Side-chain swaps in a nanobody against coproporphyrinogen III oxidase

Target, coproporphyrinogen III oxidase from Pseudomonadota (possibly a single domain): MTAVVPLWVPVATALAGMGGALGSQFLSHYFAARREKKAADKKLASERAYIGSQLMIILAGFRVQCHEFSRFPVKDDGILPRPKAPDFSRVKGDWTVLDGVLQLRIHRLAFLRTQHEARLDAVFEEYTDGHEYRETASDVYQKLVGECDGIIQELSTLCALPSPWSLDE

Starting binder, a 118-residue nanobody: QVQLVETGGGLVQAGGSLRLSCATSGFTVSDYIMGWYRQAPGKERELVASITPGDATNYADSVKGRFTISRDNAKNTISLEMNSLKPDDTAVYYCNIVTFGLGPPDNWGQGTQVTVSS

Structure prediction before any mutation:
């Protein structure tokens, strides 16, 4: 160096340059991470809507069957068939986009149905009076309606979807 | 259209055995409570055995321990195995849905005659 500039001037200039470069790298990484998060959130929302719509329709169908079966008296053309368990085997998408408690609650419907039908069968074996059987049937299937409604509401919130009955609005 | 076809009846000596079968169409037997009824001459039709979708069974006191109801979901049939038959078991036997206090079913088959000689 042939200049009269003190040694601290080139050192301070180098430190300022390093600070600018580090600041630019921080901003670049921040915006890249923000973009990746937005893309991940959009993908998650899309996956939730895909599986949630299928689940809500299956549950609505089961809920209708349970509701119709729980109403008495049934007309002269006989007793309605017992509601069939909801079939999730054809549901497409990634179940892990639903929280684990919600997944358990959905799959638990088949277990609850089995428990309620076992109670109906116990009443059937113990009593010959059709009144006790019909009251028990109404009670257990109304409980299943309530559970379906709770699950559908939770899916509607999590998946940002309207319920099946409000779609016409 | 609902159809019920009962078979397997016949003439048998007291203490003998018969197996009745009911072929159904127009509905799925595994979805309903199914039963065997019988009607002796001059008497009302009575439910003698019944089975739920869960395989729980109920029997009239007069046949308990001697009759066994069963269901074959693949064939859409129900059966009644009758052992230790008595002359009082002589009747026309019918299968149908059990309405369980909601009045009698509207649609019946021809039935199958069971005659037990002493």

The site comprised a target loop around Ile79 to Arg82 and a largely helical surface bearing Asp121, Phe124, Glu125, Gly130, Tyr133 and Arg134. The nanobody's CDR1 lay mainly along the loop, CDR2 faced Asp121 and Phe124, and CDR3 reached Tyr133 and Arg134. Numbering is sequential along each chain and follows no antibody scheme. All complexes were modeled, and all binding outcomes were predicted from them rather than measured. Each design was made from the best one so far, the incumbent, and compared with it.

The first design changed Thr99 to Asn and Asp106 to Val in CDR3, where the old residues had only grazed target Ile79 and Asp76, respectively. Predicted binding was reduced. Asn99 rested on target Val74, Val106 found no lasting partner, and binder Leu102 lost its contact with target Arg134. That loss may have contributed, though neither swap was tested alone.

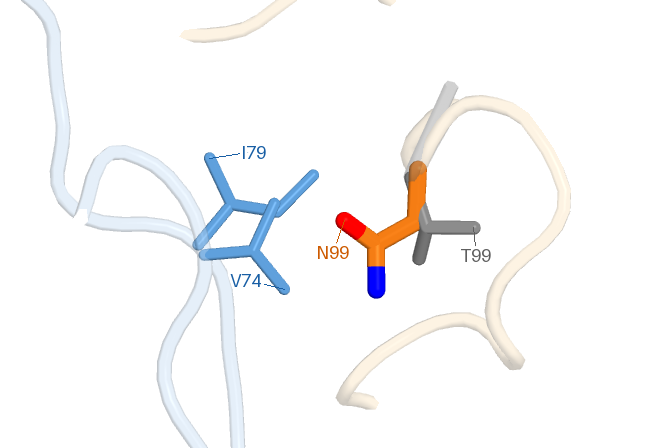
Thr99 to Asn near target Val74 and Ile79, with the old side chain in gray, the new one in orange and target residues in blue. The close-ups each come from a single predicted structure, whose polar contacts are dashed; the text counts only contacts that most of the models share.

Next, Asp31 to Phe in CDR1 was paired with Val98 to Thr in CDR3. Asp31 had packed against target Pro81, formed a salt bridge with Lys84 and shared a backbone hydrogen bond with Arg82; Val98 had no stable target contact. Predicted affinity was lower. The complex could not be modeled reliably, leaving the cause open.

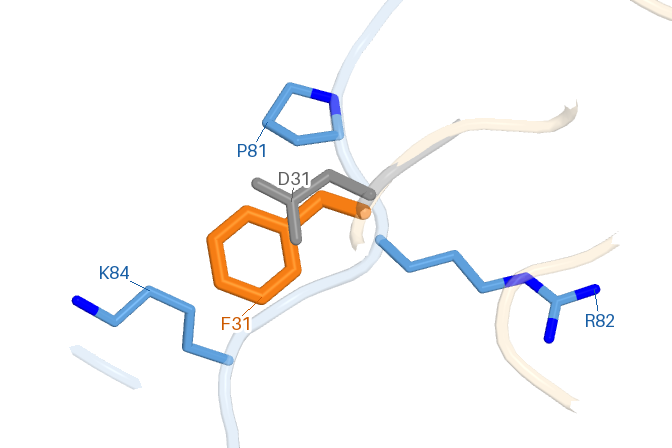
Asp31 to Phe beside target Pro81, Arg82 and Lys84.

Two CDR2 swaps followed, Thr52 to Lys and Pro53 to Asp. Thr52 had hydrogen-bonded to target Asp121 and touched Phe124, while Pro53 leaned on target Arg82. Predicted binding was greatly reduced, and no dependable binding mode emerged. Although both new charges looked complementary to the target, a long lysine may not have fitted, or the loop may have needed proline's rigidity.

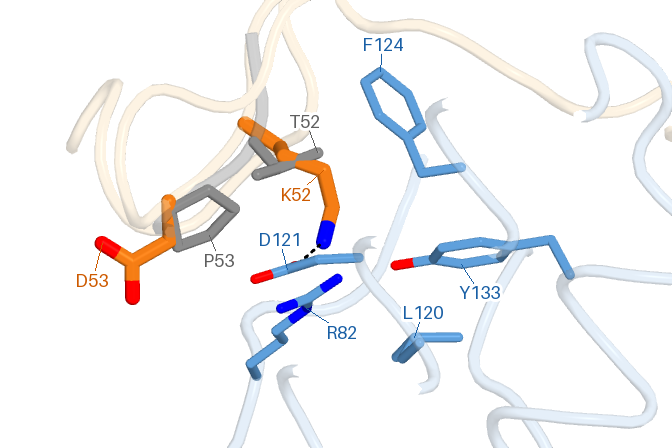
Thr52 to Lys and Pro53 to Asp, with target Arg82, Asp121 and Phe124.

Asp31 to Gly removed the side chain that had met target Pro81 and Lys84. Predicted affinity was higher, and this design became the incumbent. Gly31 kept only the backbone hydrogen bond to target Arg82. The salt bridge was evidently dispensable, and glycine's small size and flexibility may have let the two backbones meet with less strain.

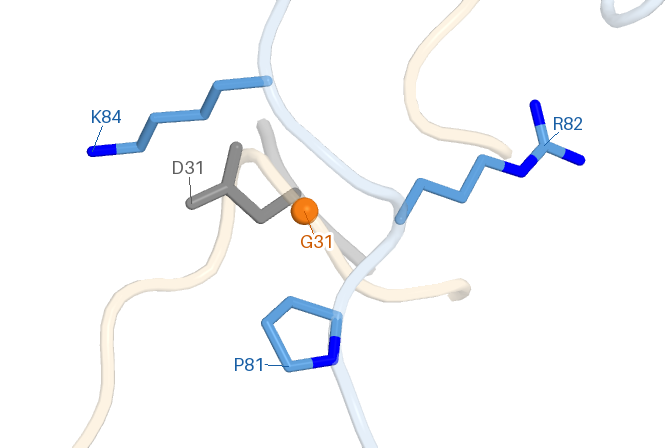
Asp31 to Gly beside target Pro81, Arg82 and Lys84.

Tyr32 to Glu and Phe100 to Glu replaced two aromatic residues. In CDR1, Tyr32 had covered target Ile79, Leu80 and Pro81; in CDR3, Phe100 had lain against target Phe124, Gly130 and Tyr133, with a backbone hydrogen bond to Arg134. The pair sharply reduced predicted binding. The nanobody could not be placed with confidence, plausibly because carboxylates are costly to bury against such nonpolar surfaces.

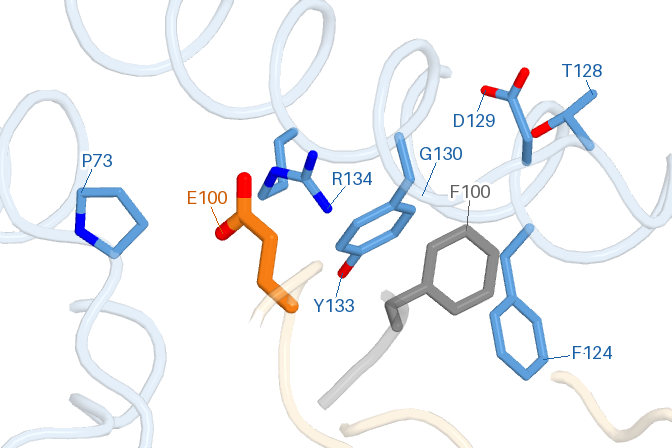
Phe100 to Glu, laid onto the incumbent's pose, among target Phe124, Gly130, Tyr133 and Arg134.

A single swap, Tyr32 to His, altered the ring lying over target Ile79, Leu80 and Pro81. Predicted affinity was much lower, and the binding geometry was uncertain. The smaller, more polar imidazole probably covered this hydrophobic stretch poorly.

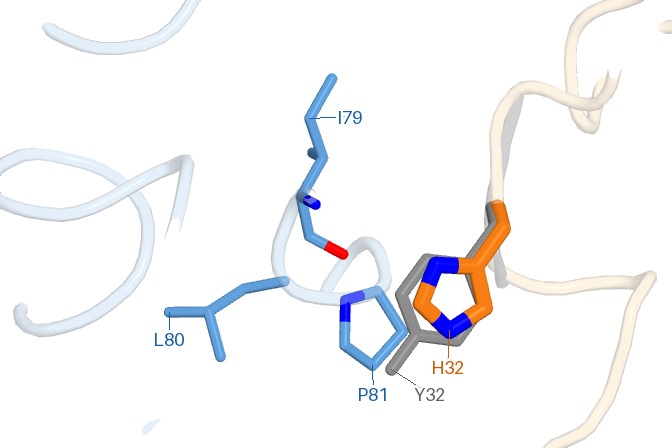
Tyr32 to His against target Ile79, Leu80 and Pro81.

Gly31 to Asn was then combined with Gly103 to Asp in CDR3. Gly31 had bonded to the backbone of target Arg82, and Gly103 had brushed target Lys75. A large reduction in predicted binding resulted, with no trustworthy model of the contacts. Either loop may have depended on the conformational freedom of its glycine.

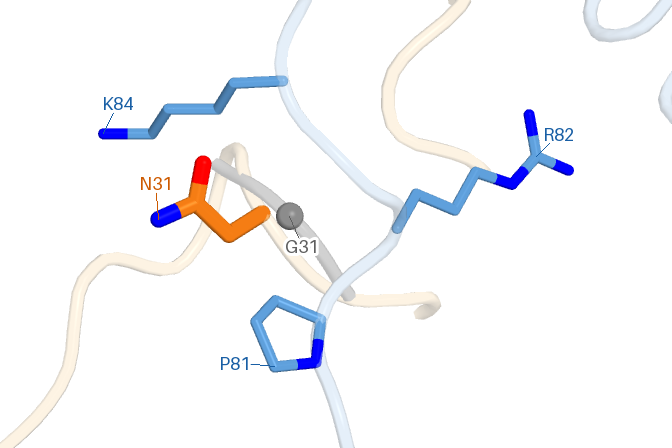
Gly31 to Asn near target Pro81, Arg82 and Lys84.

Another design joined Gly54 to Asn in CDR2 with Phe100 to Tyr. Gly54 had scarcely reached target Arg82 and Asp121, whereas Phe100 sat against target Phe124, Gly130 and Tyr133. Predicted binding was essentially unchanged, so the incumbent stayed. Tyr100 reproduced the phenylalanine's contacts, and Asn54 added hydrogen bonds to target Glu117 and Asp121. These bonds may only have repaid the cost of displacing water, or the swaps may have offset each other.

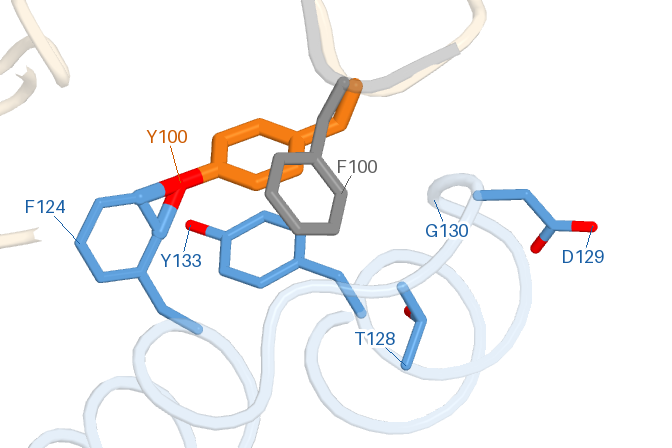
Phe100 to Tyr among target Phe124, Gly130 and Tyr133.

Gly31 to Glu put an acid back at the position whose only contact had been the backbone bond to target Arg82. Predicted affinity was far lower. Glu31 retained that bond and added packing and a salt bridge with target Lys84, so the contacts did not explain the result.

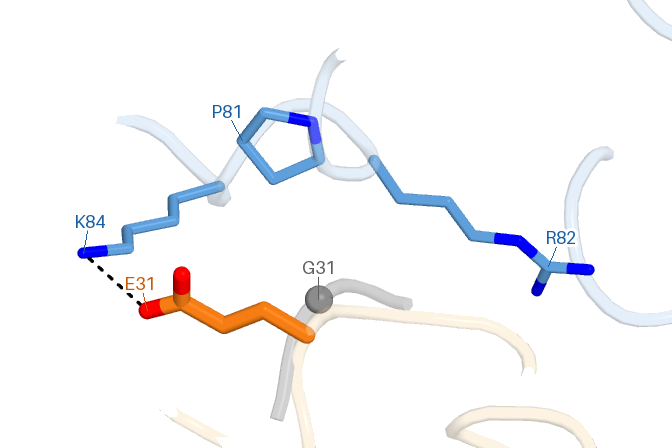
Gly31 to Glu beside target Pro81, Arg82 and Lys84.

Pro53 to Thr came with Leu102 to Ile in CDR3. The proline had rested on target Arg82, and the leucine on target Pro73 and Arg134. Together the swaps greatly reduced predicted binding and left no well-defined complex. Both introduced beta-branched side chains, either of which might have disturbed the shape of its loop.

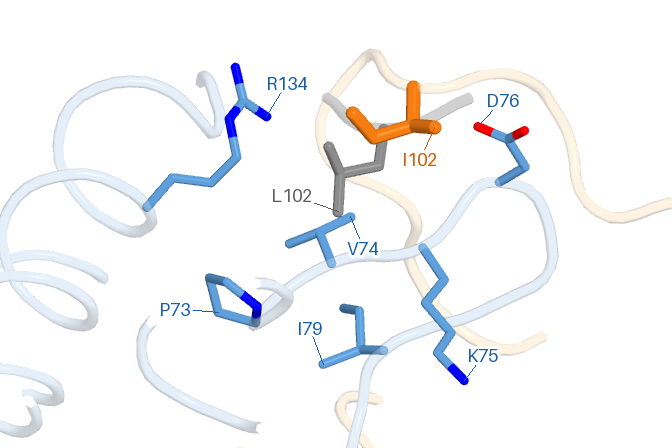
Leu102 to Ile near target Pro73, Val74 and Arg134.

Gly31 to Asn was also tried alone, opposite the backbone of target Arg82. This gave much lower predicted affinity. Asn31 touched target Pro81 but lost the backbone hydrogen bond. Since Glu31 had kept that bond and also fared badly, a preference for glycine's size or flexibility seemed the more general explanation.

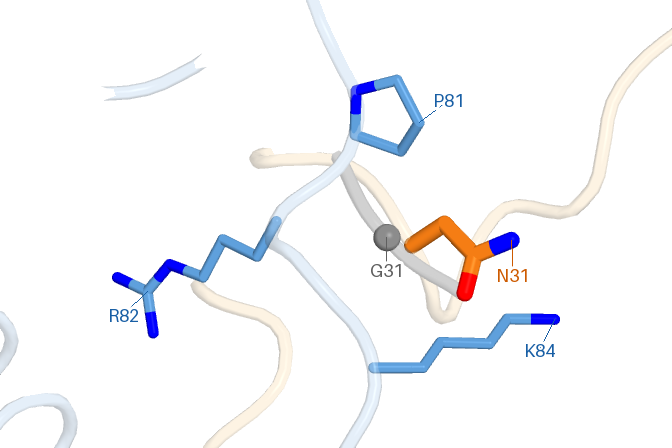
Gly31 to Asn with target Pro81, Arg82 and Lys84.

The next design carried Thr52 to Ser and Leu102 to Arg. Thr52 had engaged target Asp121 and Phe124, and Leu102 target Pro73 and Arg134. Predicted binding was improved, and both swaps joined Gly31 in the incumbent. Ser52 preserved the hydrogen bond to target Asp121 and the contact with Phe124, which binder Ala56 now also reached. Arg102 packed against target Val74, although its charge lay near that of target Arg134. Closer seating of CDR2 or the new valine contact may have outweighed this repulsion; the swaps' effects could not be separated.

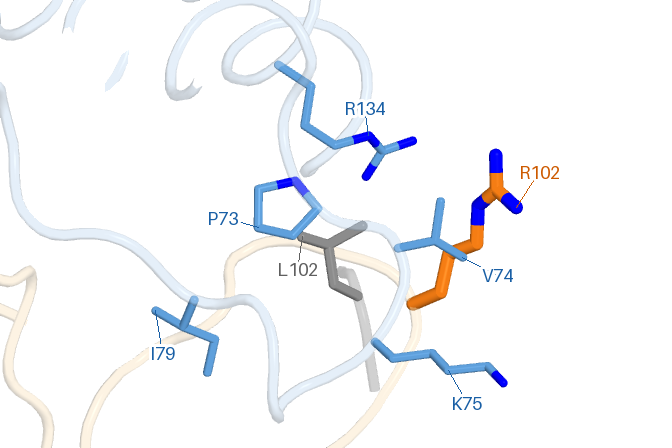
Leu102 to Arg near target Pro73, Val74 and Arg134.

Phe100 to Ile and Arg102 to Tyr were then made together. In the incumbent, Phe100 touched target Asp129, Gly130 and Tyr133 and made a backbone hydrogen bond to Arg134, while Arg102 lay by target Val74 and Arg134. Predicted affinity was higher, and both swaps were carried forward. Ile100 lost the hydrogen bond but nestled against target Phe124, Tyr127, Gly130 and Tyr133, and Tyr102 contacted target Phe72, Val74 and Arg134. Binder Pro105 gained packing on target Ile79, while binder Ser50 lost its packing on target Phe124. Broader nonpolar contact and relief of the charge repulsion were plausible reasons, though neither swap could be credited alone.

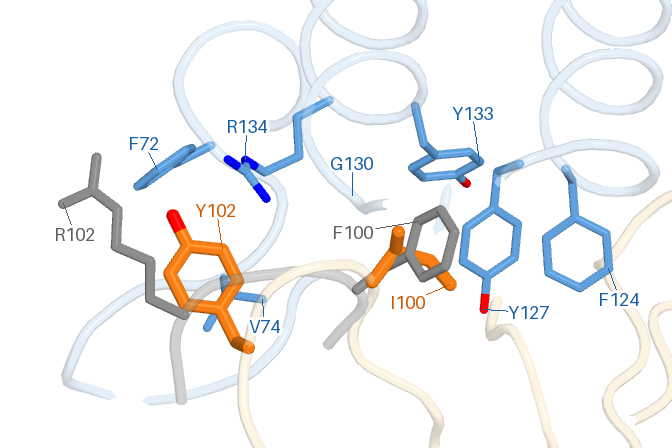
Phe100 to Ile and Arg102 to Tyr among target Phe72, Val74, Phe124, Tyr127, Tyr133 and Arg134.

Tyr32 to Met was paired with Ser50 to Trp in CDR2. Tyr32 by now hydrogen-bonded to the backbone of target Ile79 as well as covering Ile79 to Pro81, and Ser50 only skimmed target Phe124. Predicted binding was severely reduced, with no reliable placement of the nanobody. Methionine lacked both the ring and its hydroxyl, and tryptophan may have crowded the interface.

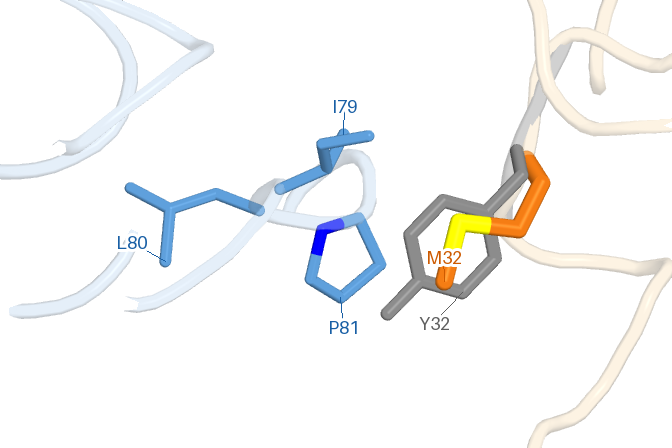
Tyr32 to Met, laid onto the incumbent's pose, against target Ile79, Leu80 and Pro81.

Ala56 to Arg in CDR2 accompanied Pro105 to Leu in CDR3. Ala56 had fitted against target Asp121, Phe124 and Glu125, and Pro105 against target Ile79. The design had far lower predicted affinity, and its contacts could not be assigned. Arginine may have been too bulky despite the nearby acids, or losing proline may have loosened CDR3.

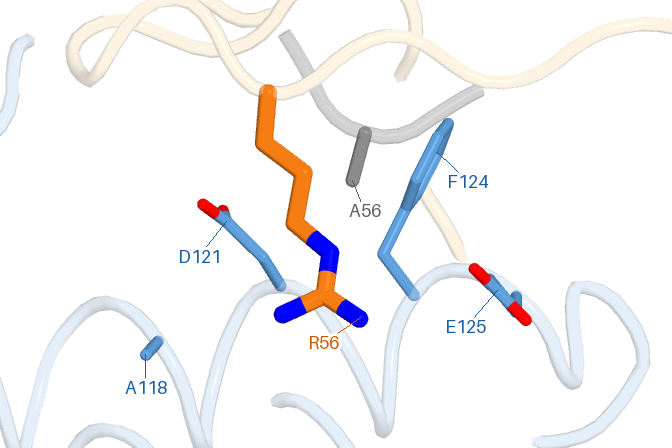
Ala56 to Arg beside target Asp121, Phe124 and Glu125.

The best design overall combined Asp31 to Gly, Thr52 to Ser, Phe100 to Ile and Leu102 to Tyr. Its interface was modeled with confidence, and predicted binding was greatly improved over the start.

Best design: QVQLVETGGGLVQAGGSLRLSCATSGFTVSGYIMGWYRQAPGKERELVASISPGDATNYADSVKGRFTISRDNAKNTISLEMNSLKPDDTAVYYCNIVTIGYGPPDNWGQGTQVTVSS

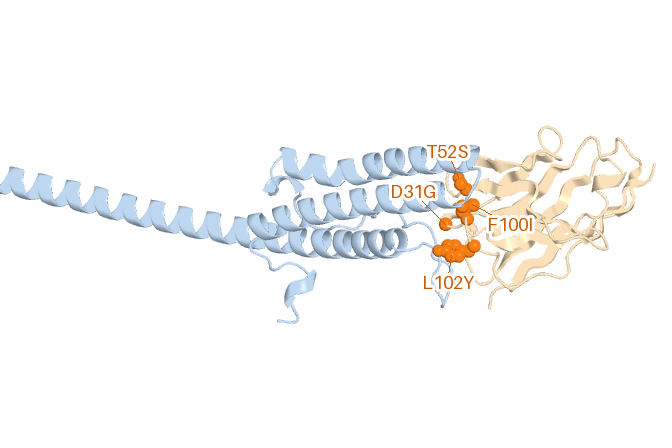
The whole final complex, with the target in pale blue, the binder in pale orange and side chains that differ from the start as orange spheres.

Along the target loop, the predictions favored glycine at binder position 31, bonded to the backbone of target Arg82, and tyrosine at 32, covering target Ile79 to Pro81. Around target Asp121 and Phe124, they favored a compact CDR2 with a small hydroxyl side chain at 52 and with Pro53 and Ala56 retained, supported by binder Ile33 and Asn58, which were never varied. In CDR3, they favored a hydrophobic residue at 100 against the target's aromatic patch, paired with an uncharged aromatic at 102 spanning target Phe72, Val74 and Arg134. They argued against adding a side chain at 31 or replacing Tyr32 and, less certainly because those swaps came in pairs, against removing the interface prolines or putting charges at closely packed positions, even with an opposite charge nearby.